Biochemist: The surface this nanobody covers is a charged helical face and an adjoining loop on a peptidoglycan-binding domain-containing protein from Nocardiopsaceae.

The target sequence is MVGLKLNDTGERVKYLQELLTFAGFPPGAIDGVYGARTADAVLDCRRSEGSNATSGNSITGAAAKQILTAFVRRVPR

The starting nanobody is QVQLQESGGGLVQAGGSLRLSCAASGITGPIRNMAWYRQTPGKQRERIAIIYGGGNTNYVDSVKGRFTISRDDAKNTMYLQMNSLIPEDTAVYYCNLKAYEGDDSEEFWGRGTQVTVSS

In silico complex, binder last:
């Protein structure tokens, strides 16, 4: 998912949206479109993990790590 | 339009508890997150608790373990349970909501409710 950005489309974006939804940051529909709602969900997820990020417009390596960390926190034990 | 109404503030003795409520009306899109802020005179508003769209929560250290944010999605209402109150918790408490209104999110604020903790 690293390299995904605002306005990207496709199955990789659907996967990101599924991860965000499970992690507790639902971007709305899982429609495979990296829109403003997906960007906002990315930002919220990153901020919830302590990031100083001000934008969720792209998936950097740091963003991917933070999203996966948030996902792992939600896995039942 | 979107309106946020806080309630439940008031005067309480140190060590006591209060439960704040924030009722939201006029929301047409999904809620992105909701938060409680507080402000003392001469200082900037500080976010003390947040609840995200999927229910995850975060708190500032000064309230962690004492305050609990929650929400009732059926009523579009958010709560702040405040336990073990200390005089330093004295402030105006504000409800904050971000919702997906159209293509972008929009931010809304309540008018605030005073909480006063006496020693």
């Amino acid at each position: 998912m690293v390299g995904l950005k605002l306005n990207d489309t496709g199955e990789r974006v659907k996967y990101l949206q599924e991860l965000l939804t499970f992690a507790g940051f639902p971007p709305g529909a899982i429609d495979g479109v990296y829109g403003a709602r997906t960007a906002d969900a990315v930002l919220d997820c990153r901020r919830s993990e302590g990031s100083n990020a001000t934008s969720g417009n792209s998936i950097t390596g740091a963003a991917a790590k933070q999203i996966l960390t948030a996902f792992v926190r939600r896995v039942p034990r | 339009q979107v309106q946020l109404q806080e309630s439940g503030g008031g005067l309480v003795q140190a060590g006591g508890s209060l439960r704040l409520s924030c009722a939201a009306s006029g929301i047409t899109g999904p809620i992105r997150n909701m938060a409680w802020y507080r402000q003392t005179p001469g200082k900037q508003r500080e976010r003390i608790a947040i609840i995200y769209g999927g229910g995850n929560t975060n708190y500032v250290d000064s309230v962690k373990g004492r305050f609990t944010i929650s929400r009732d999605d059926a009523k579009n209402t958010m709560y702040l349970q405040m336990n073990s109150l200390i005089p330093e918790d004295t402030a105006v408490y504000y409800c904050n909501l971000k919702a997906y209104e159209g293509d972008d999110s929009e931010e809304f604020w309540g008018r605030g409710t005073q909480v006063t903790v006496s020693s």

Numbering each chain sequentially, what touches what?

Structural biologist: The binder's Arg32, Asn33, Tyr100 and neighbouring CDR3 residues meet the target's helical Arg37, Asp40 and Asp44. CDR2 lies across the target's Ala23, Gly24, Phe25, Ser48 and Arg74. All structures and binding effects here are computed, not measured.

Biochemist: Does the first replacement in the binder, Arg32→Tyr in CDR1, improve binding?

Structural biologist: No, predicted binding declines sharply. Arg32 packs against the target's Asp40 and Asp44 and forms salt bridges with both. Tyrosine lacks the positive charge for that, and the variant has no reliable placement.

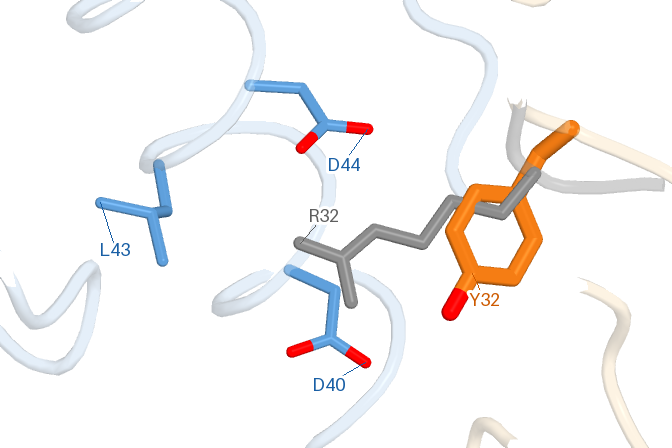
Arg32→Tyr overlaid on the earlier pose near Asp40, Leu43 and Asp44, with the old side chain gray, the new orange and target residues blue. Here and below, any dashes link polar atoms that lie close in one sampled model; the text goes by what most predictions agree on, which may be fewer bonds.

Biochemist: Does Tyr100→Phe, in CDR3, favour or disfavour binding?

Structural biologist: It strongly disfavours predicted binding. Tyr100 rests against the target's Arg37 and Asp40, whereas the phenylalanine variant cannot be positioned with confidence. The hydroxyl may suit these charged surroundings.

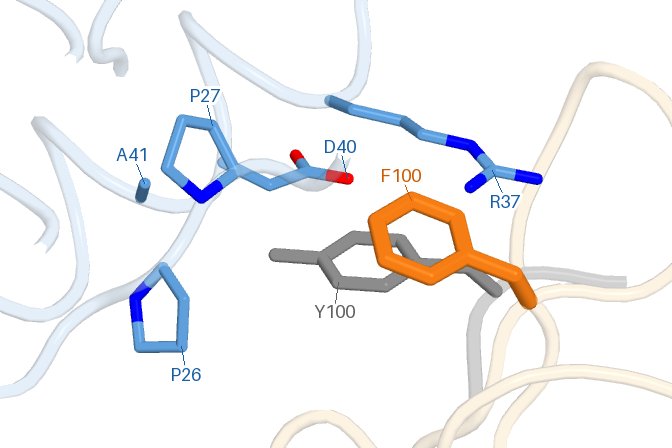
Tyr100→Phe overlaid on the earlier pose near Pro26, Arg37 and Asp40.

Biochemist: With Gly55→Phe, in CDR2, does it bind more or less avidly?

Structural biologist: More avidly, by prediction, so this becomes the working design. Neither residue touches the target consistently, but the binder's Asn56 now packs against Gly24, and its Asn58 hydrogen-bonds to Ser48's backbone. Replacing a flexible glycine perhaps settles the loop.

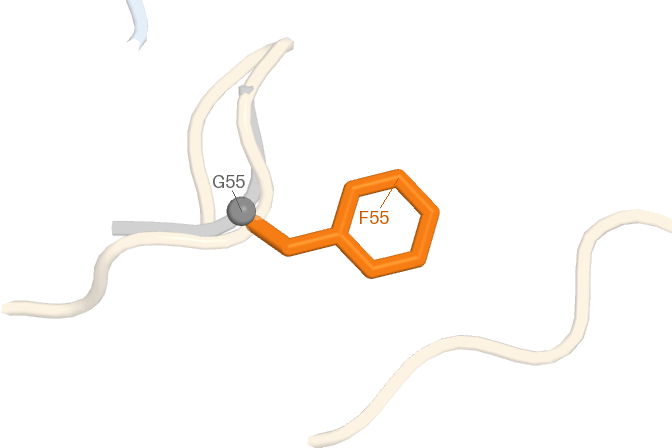
Gly55→Phe, with no target residue close enough to draw.

Biochemist: How would you rate Tyr52→Trp, also in CDR2?

Structural biologist: Neutral in the prediction, so tyrosine stays. Either ring lies against the target's Phe25, Asp44 and Ser48. The binder's Asn56 and Asn58 gain packing, while its Asn33 and Ser105 lose hydrogen bonds to Asp44 and Asp40, which may cancel out.

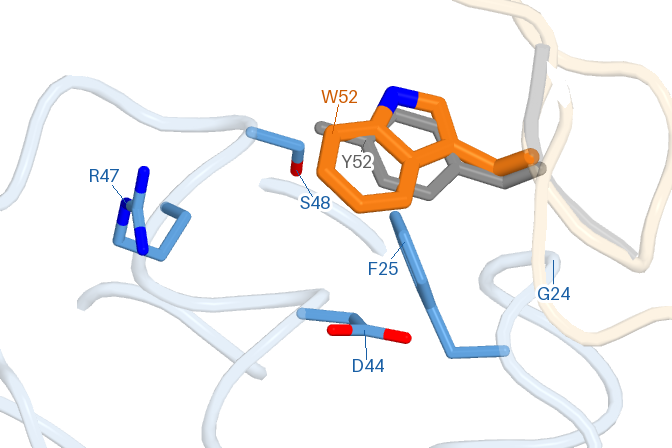
Tyr52→Trp beside the target's Phe25, Asp44 and Ser48.

Biochemist: Would Gly53→Ala, next door, hold the target more firmly?

Structural biologist: Yes, the modelled grip is firmer, and alanine joins the working design. Glycine only grazes the target's Gly24 and Pro26, whereas the added methyl sits against Pro26, plausibly a good nonpolar match. The binder's Asn56 shifts its packing from Gly24 to Phe25, and Tyr100 gains a hydrogen bond to Asp40, though Gly102 and Ser105 lose theirs to the target.

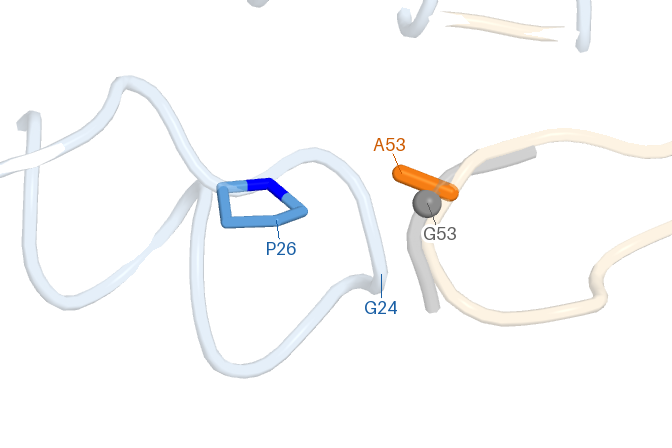
Gly53→Ala beside the target's Gly24 and Pro26.

Biochemist: Is binding improved by Arg32→Ala?

Structural biologist: No, it is predicted to fall steeply, with no dependable pose. A methyl cannot replace arginine's reach or its salt bridges to the target's Asp40 and Asp44.

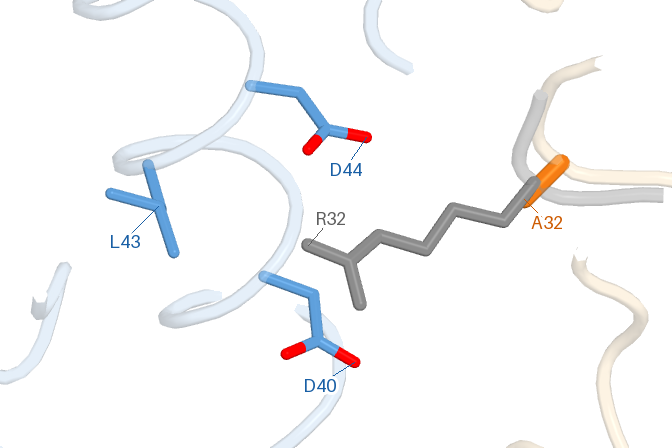
Arg32→Ala overlaid on the earlier pose near Asp40, Leu43 and Asp44.

Biochemist: Is Tyr100→Asp favourable or unfavourable?

Structural biologist: Very unfavourable, as computed, and the binder's placement becomes uncertain. Tyrosine packs against the target's Arg37 and Asp40 and hydrogen-bonds to the latter. Aspartate removes the ring and probably brings a negative charge too near Asp40.

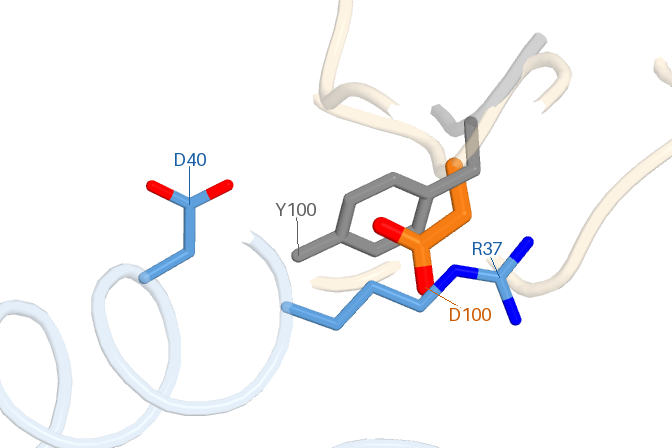
Tyr100→Asp with the target's Arg37 and Asp40.

Biochemist: The next step combines Met34→Ser in CDR1 with Glu101→Arg in CDR3. More avid or less?

Structural biologist: More avid in the prediction, and both enter the working design. Neither position makes a lasting target contact, before or after, but the binder's Asp103 now leans on Arg37. The effect looks indirect, and neither replacement can be credited alone.

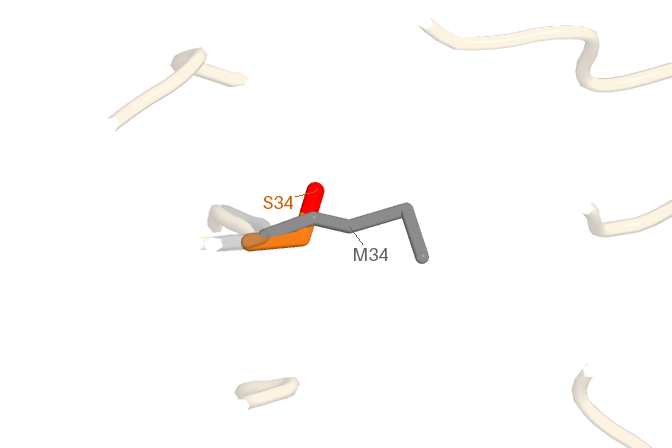
Met34→Ser, with no target residue near enough to show.

Biochemist: On this background, does Tyr100→Phe help, hurt or do neither?

Structural biologist: It hurts predicted binding, though less than before. The ring still meets the target's Arg37 and Asp40, but the hydrogen bond to Asp40 goes, which suggests the hydroxyl matters. The binder's Ser105 picks up a bond to Asp40, while Asp103 loses its packing on Arg37. Tyrosine stays.

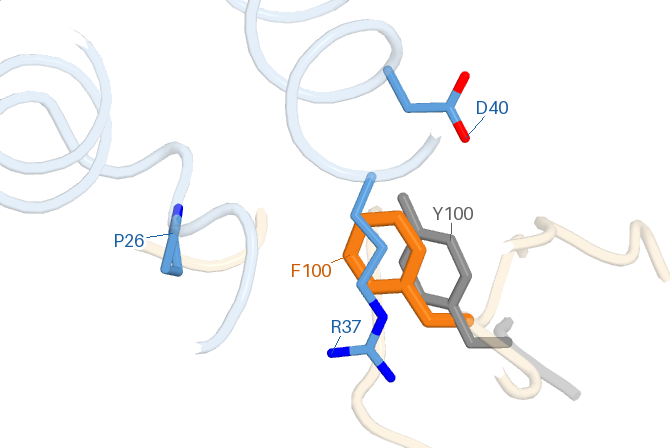
Tyr100→Phe beside the target's Pro26, Arg37 and Asp40.

Biochemist: Would Arg32→Val together with Ala53→Phe give a firmer hold?

Structural biologist: No, a far weaker one is expected, and no convincing pose emerges. Valine cannot form the salt bridges to the target's Asp40 and Asp44, and phenylalanine may crowd Pro26 where alanine fits. Losing arginine could suffice, so phenylalanine's share is unknown.

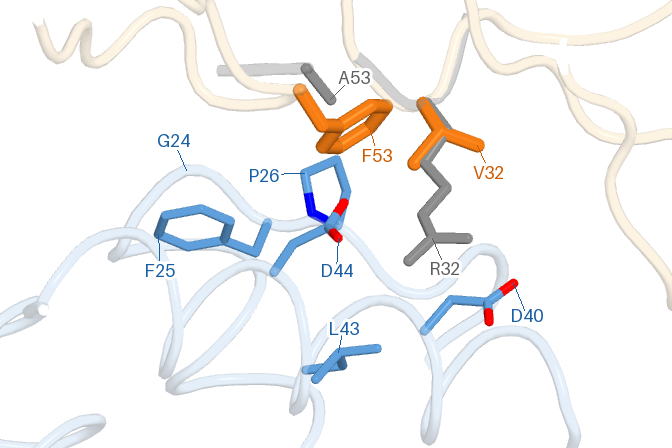
Arg32→Val and Ala53→Phe overlaid on the earlier pose near Pro26, Asp40 and Asp44.

Biochemist: Does Asn33→Asp, in CDR1, improve on the working design?

Structural biologist: No, computed binding declines. Asparagine hydrogen-bonds to the target's Asp44, whereas aspartate sets a like charge beside it, presumably causing repulsion. The binder's Arg32 also stops packing against Asp44, although Gly54 gains a backbone hydrogen bond to Arg74.

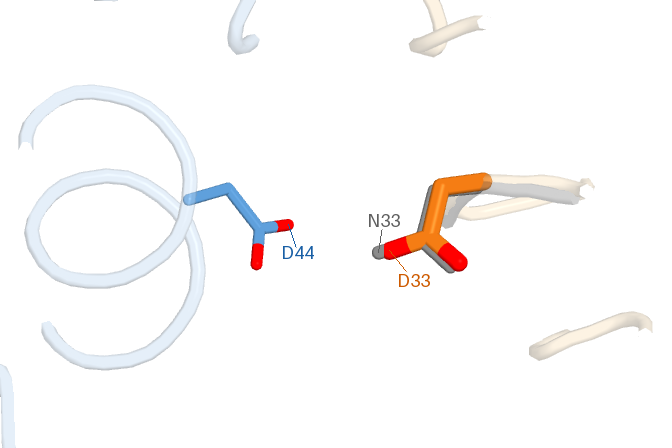
Asn33→Asp beside the target's Asp44.

Biochemist: Does Gly54→Gln, in CDR2, work for or against binding?

Structural biologist: Heavily against, in the prediction. Glycine makes a backbone-to-backbone hydrogen bond with the target's Gly24, which glutamine trades for packing on Gly24 and Pro26. The binder's Asn56 also loses its Phe25 packing and its hydrogen bonds to Ala23's backbone and Arg74. A side chain here seems to displace the loop.

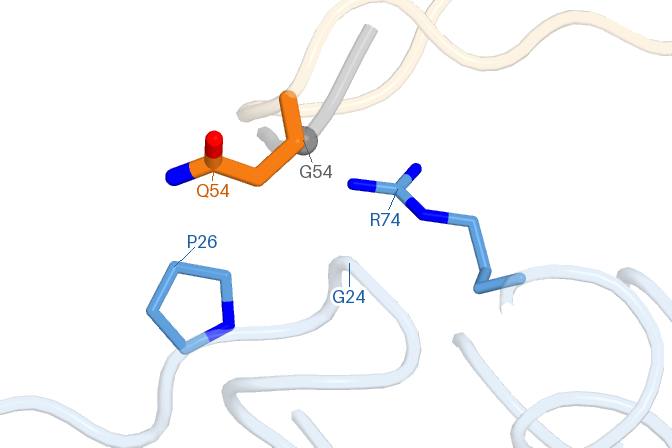
Gly54→Gln with the target's Gly24, Pro26 and Arg74.

Biochemist: Is the Pro30→Asp variant, in CDR1, more or less avid?

Structural biologist: About equally avid, as modelled, so proline stays. Proline just brushes the target's Arg37, while aspartate forms a salt bridge with it. The binder's Asp103 also switches from packing to a salt bridge there, and Gly102 adds a backbone hydrogen bond. These exposed pairings may barely repay the cost of shedding water.

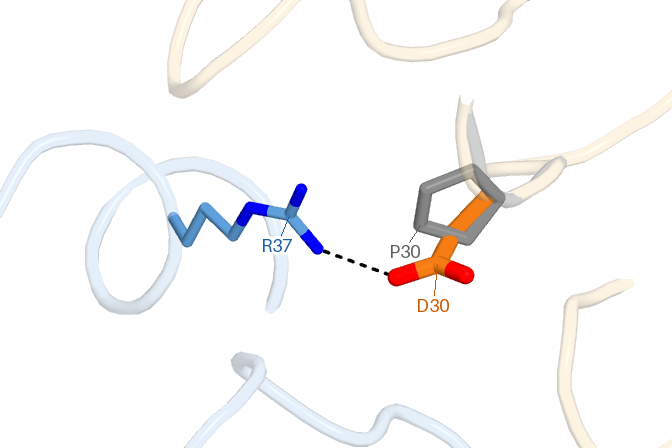
Pro30→Asp beside the target's Arg37.

Biochemist: How do you rate Ala53→Gln with Asp103→Ala?

Structural biologist: The pair hurts predicted binding. Glutamine still packs against the target's Pro26, but alanine at 103 scarcely reaches Ala36 and Arg37, giving up aspartate's packing on Arg37. The binder's Arg32 also loses its packing against Asp44. Either replacement could be responsible.

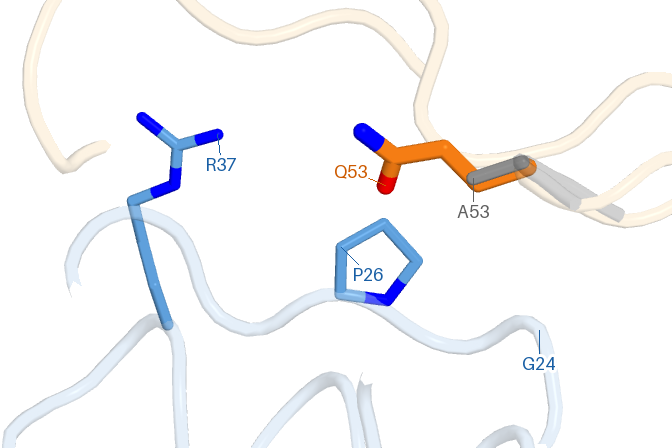
Ala53→Gln with the target's Gly24, Pro26 and Arg37.

Biochemist: Would Arg32→Lys make the hold firmer?

Structural biologist: No, much less firm, by prediction. Lysine keeps the packing and salt bridges with the target's Asp40 and Asp44, so the contacts don't explain it. Arginine's broad guanidinium may span two carboxylates better than a single amine can.

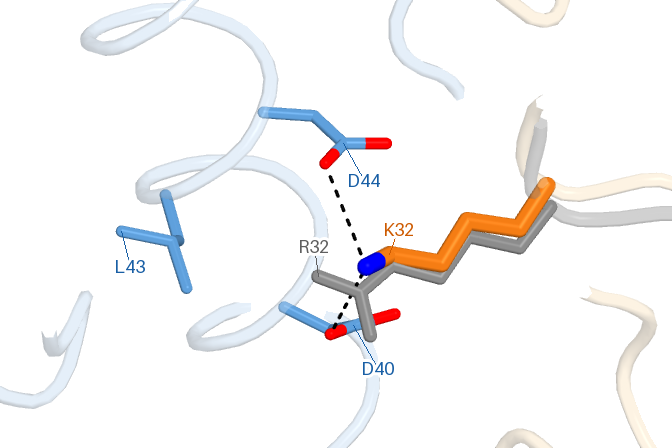
Arg32→Lys beside the target's Asp40, Leu43 and Asp44.

Biochemist: And does Gly54→Glu improve binding?

Structural biologist: No, predicted binding drops, though less than with glutamine. Again, packing on the target's Gly24 and Pro26 replaces the backbone hydrogen bond, and the binder's Asn56 loses the same contacts. Attraction to the target's nearby Arg74 might soften the penalty, though no salt bridge appears.

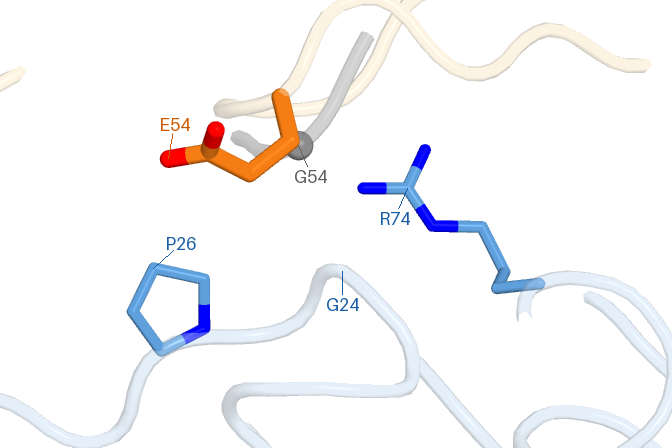
Gly54→Glu with the target's Gly24, Pro26 and Arg74.

Biochemist: Which design comes out best overall?

Structural biologist: The one carrying Met34→Ser, Gly53→Ala, Gly55→Phe and Glu101→Arg. It is predicted to bind far better than the start, with a confidently modelled interface, although its framework Arg47 lies near a like charge, the target's own Arg47.

Its sequence is QVQLQESGGGLVQAGGSLRLSCAASGITGPIRNSAWYRQTPGKQRERIAIIYAGFNTNYVDSVKGRFTISRDDAKNTMYLQMNSLIPEDTAVYYCNLKAYRGDDSEEFWGRGTQVTVSS

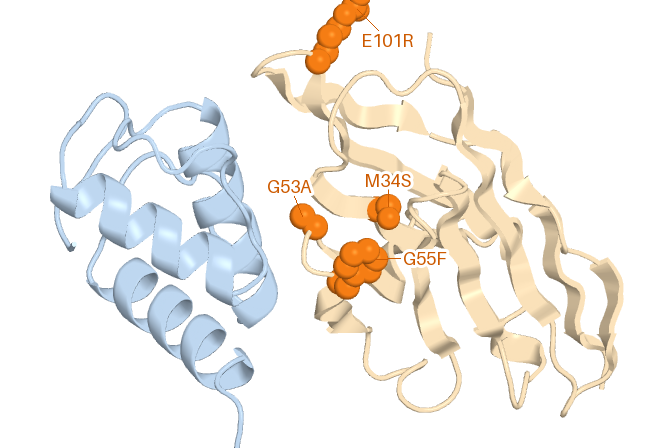
The final complex, with the target pale blue, the binder pale orange and side chains that differ from the start as orange spheres.

Biochemist: So what does this target want from a binder?

Structural biologist: At its Asp40 and Asp44, the predictions favour arginine at binder position 32, a neutral hydrogen-bonding asparagine at 33, and tyrosine, with both ring and hydroxyl, at 100. Around its loop, they favour an aromatic at 52, alanine at 53 against Pro26, and glycine at 54, leaving Asn56 able to reach Ala23, Phe25 and Arg74. Away from direct contact, they favour phenylalanine at 55 and the Ser34 and Arg101 pair.

They argue against swapping Arg32, even for lysine, against acids at 33 or 100, and against long side chains at 54. Extra salt bridges to the target's Arg37 bring no predicted gain.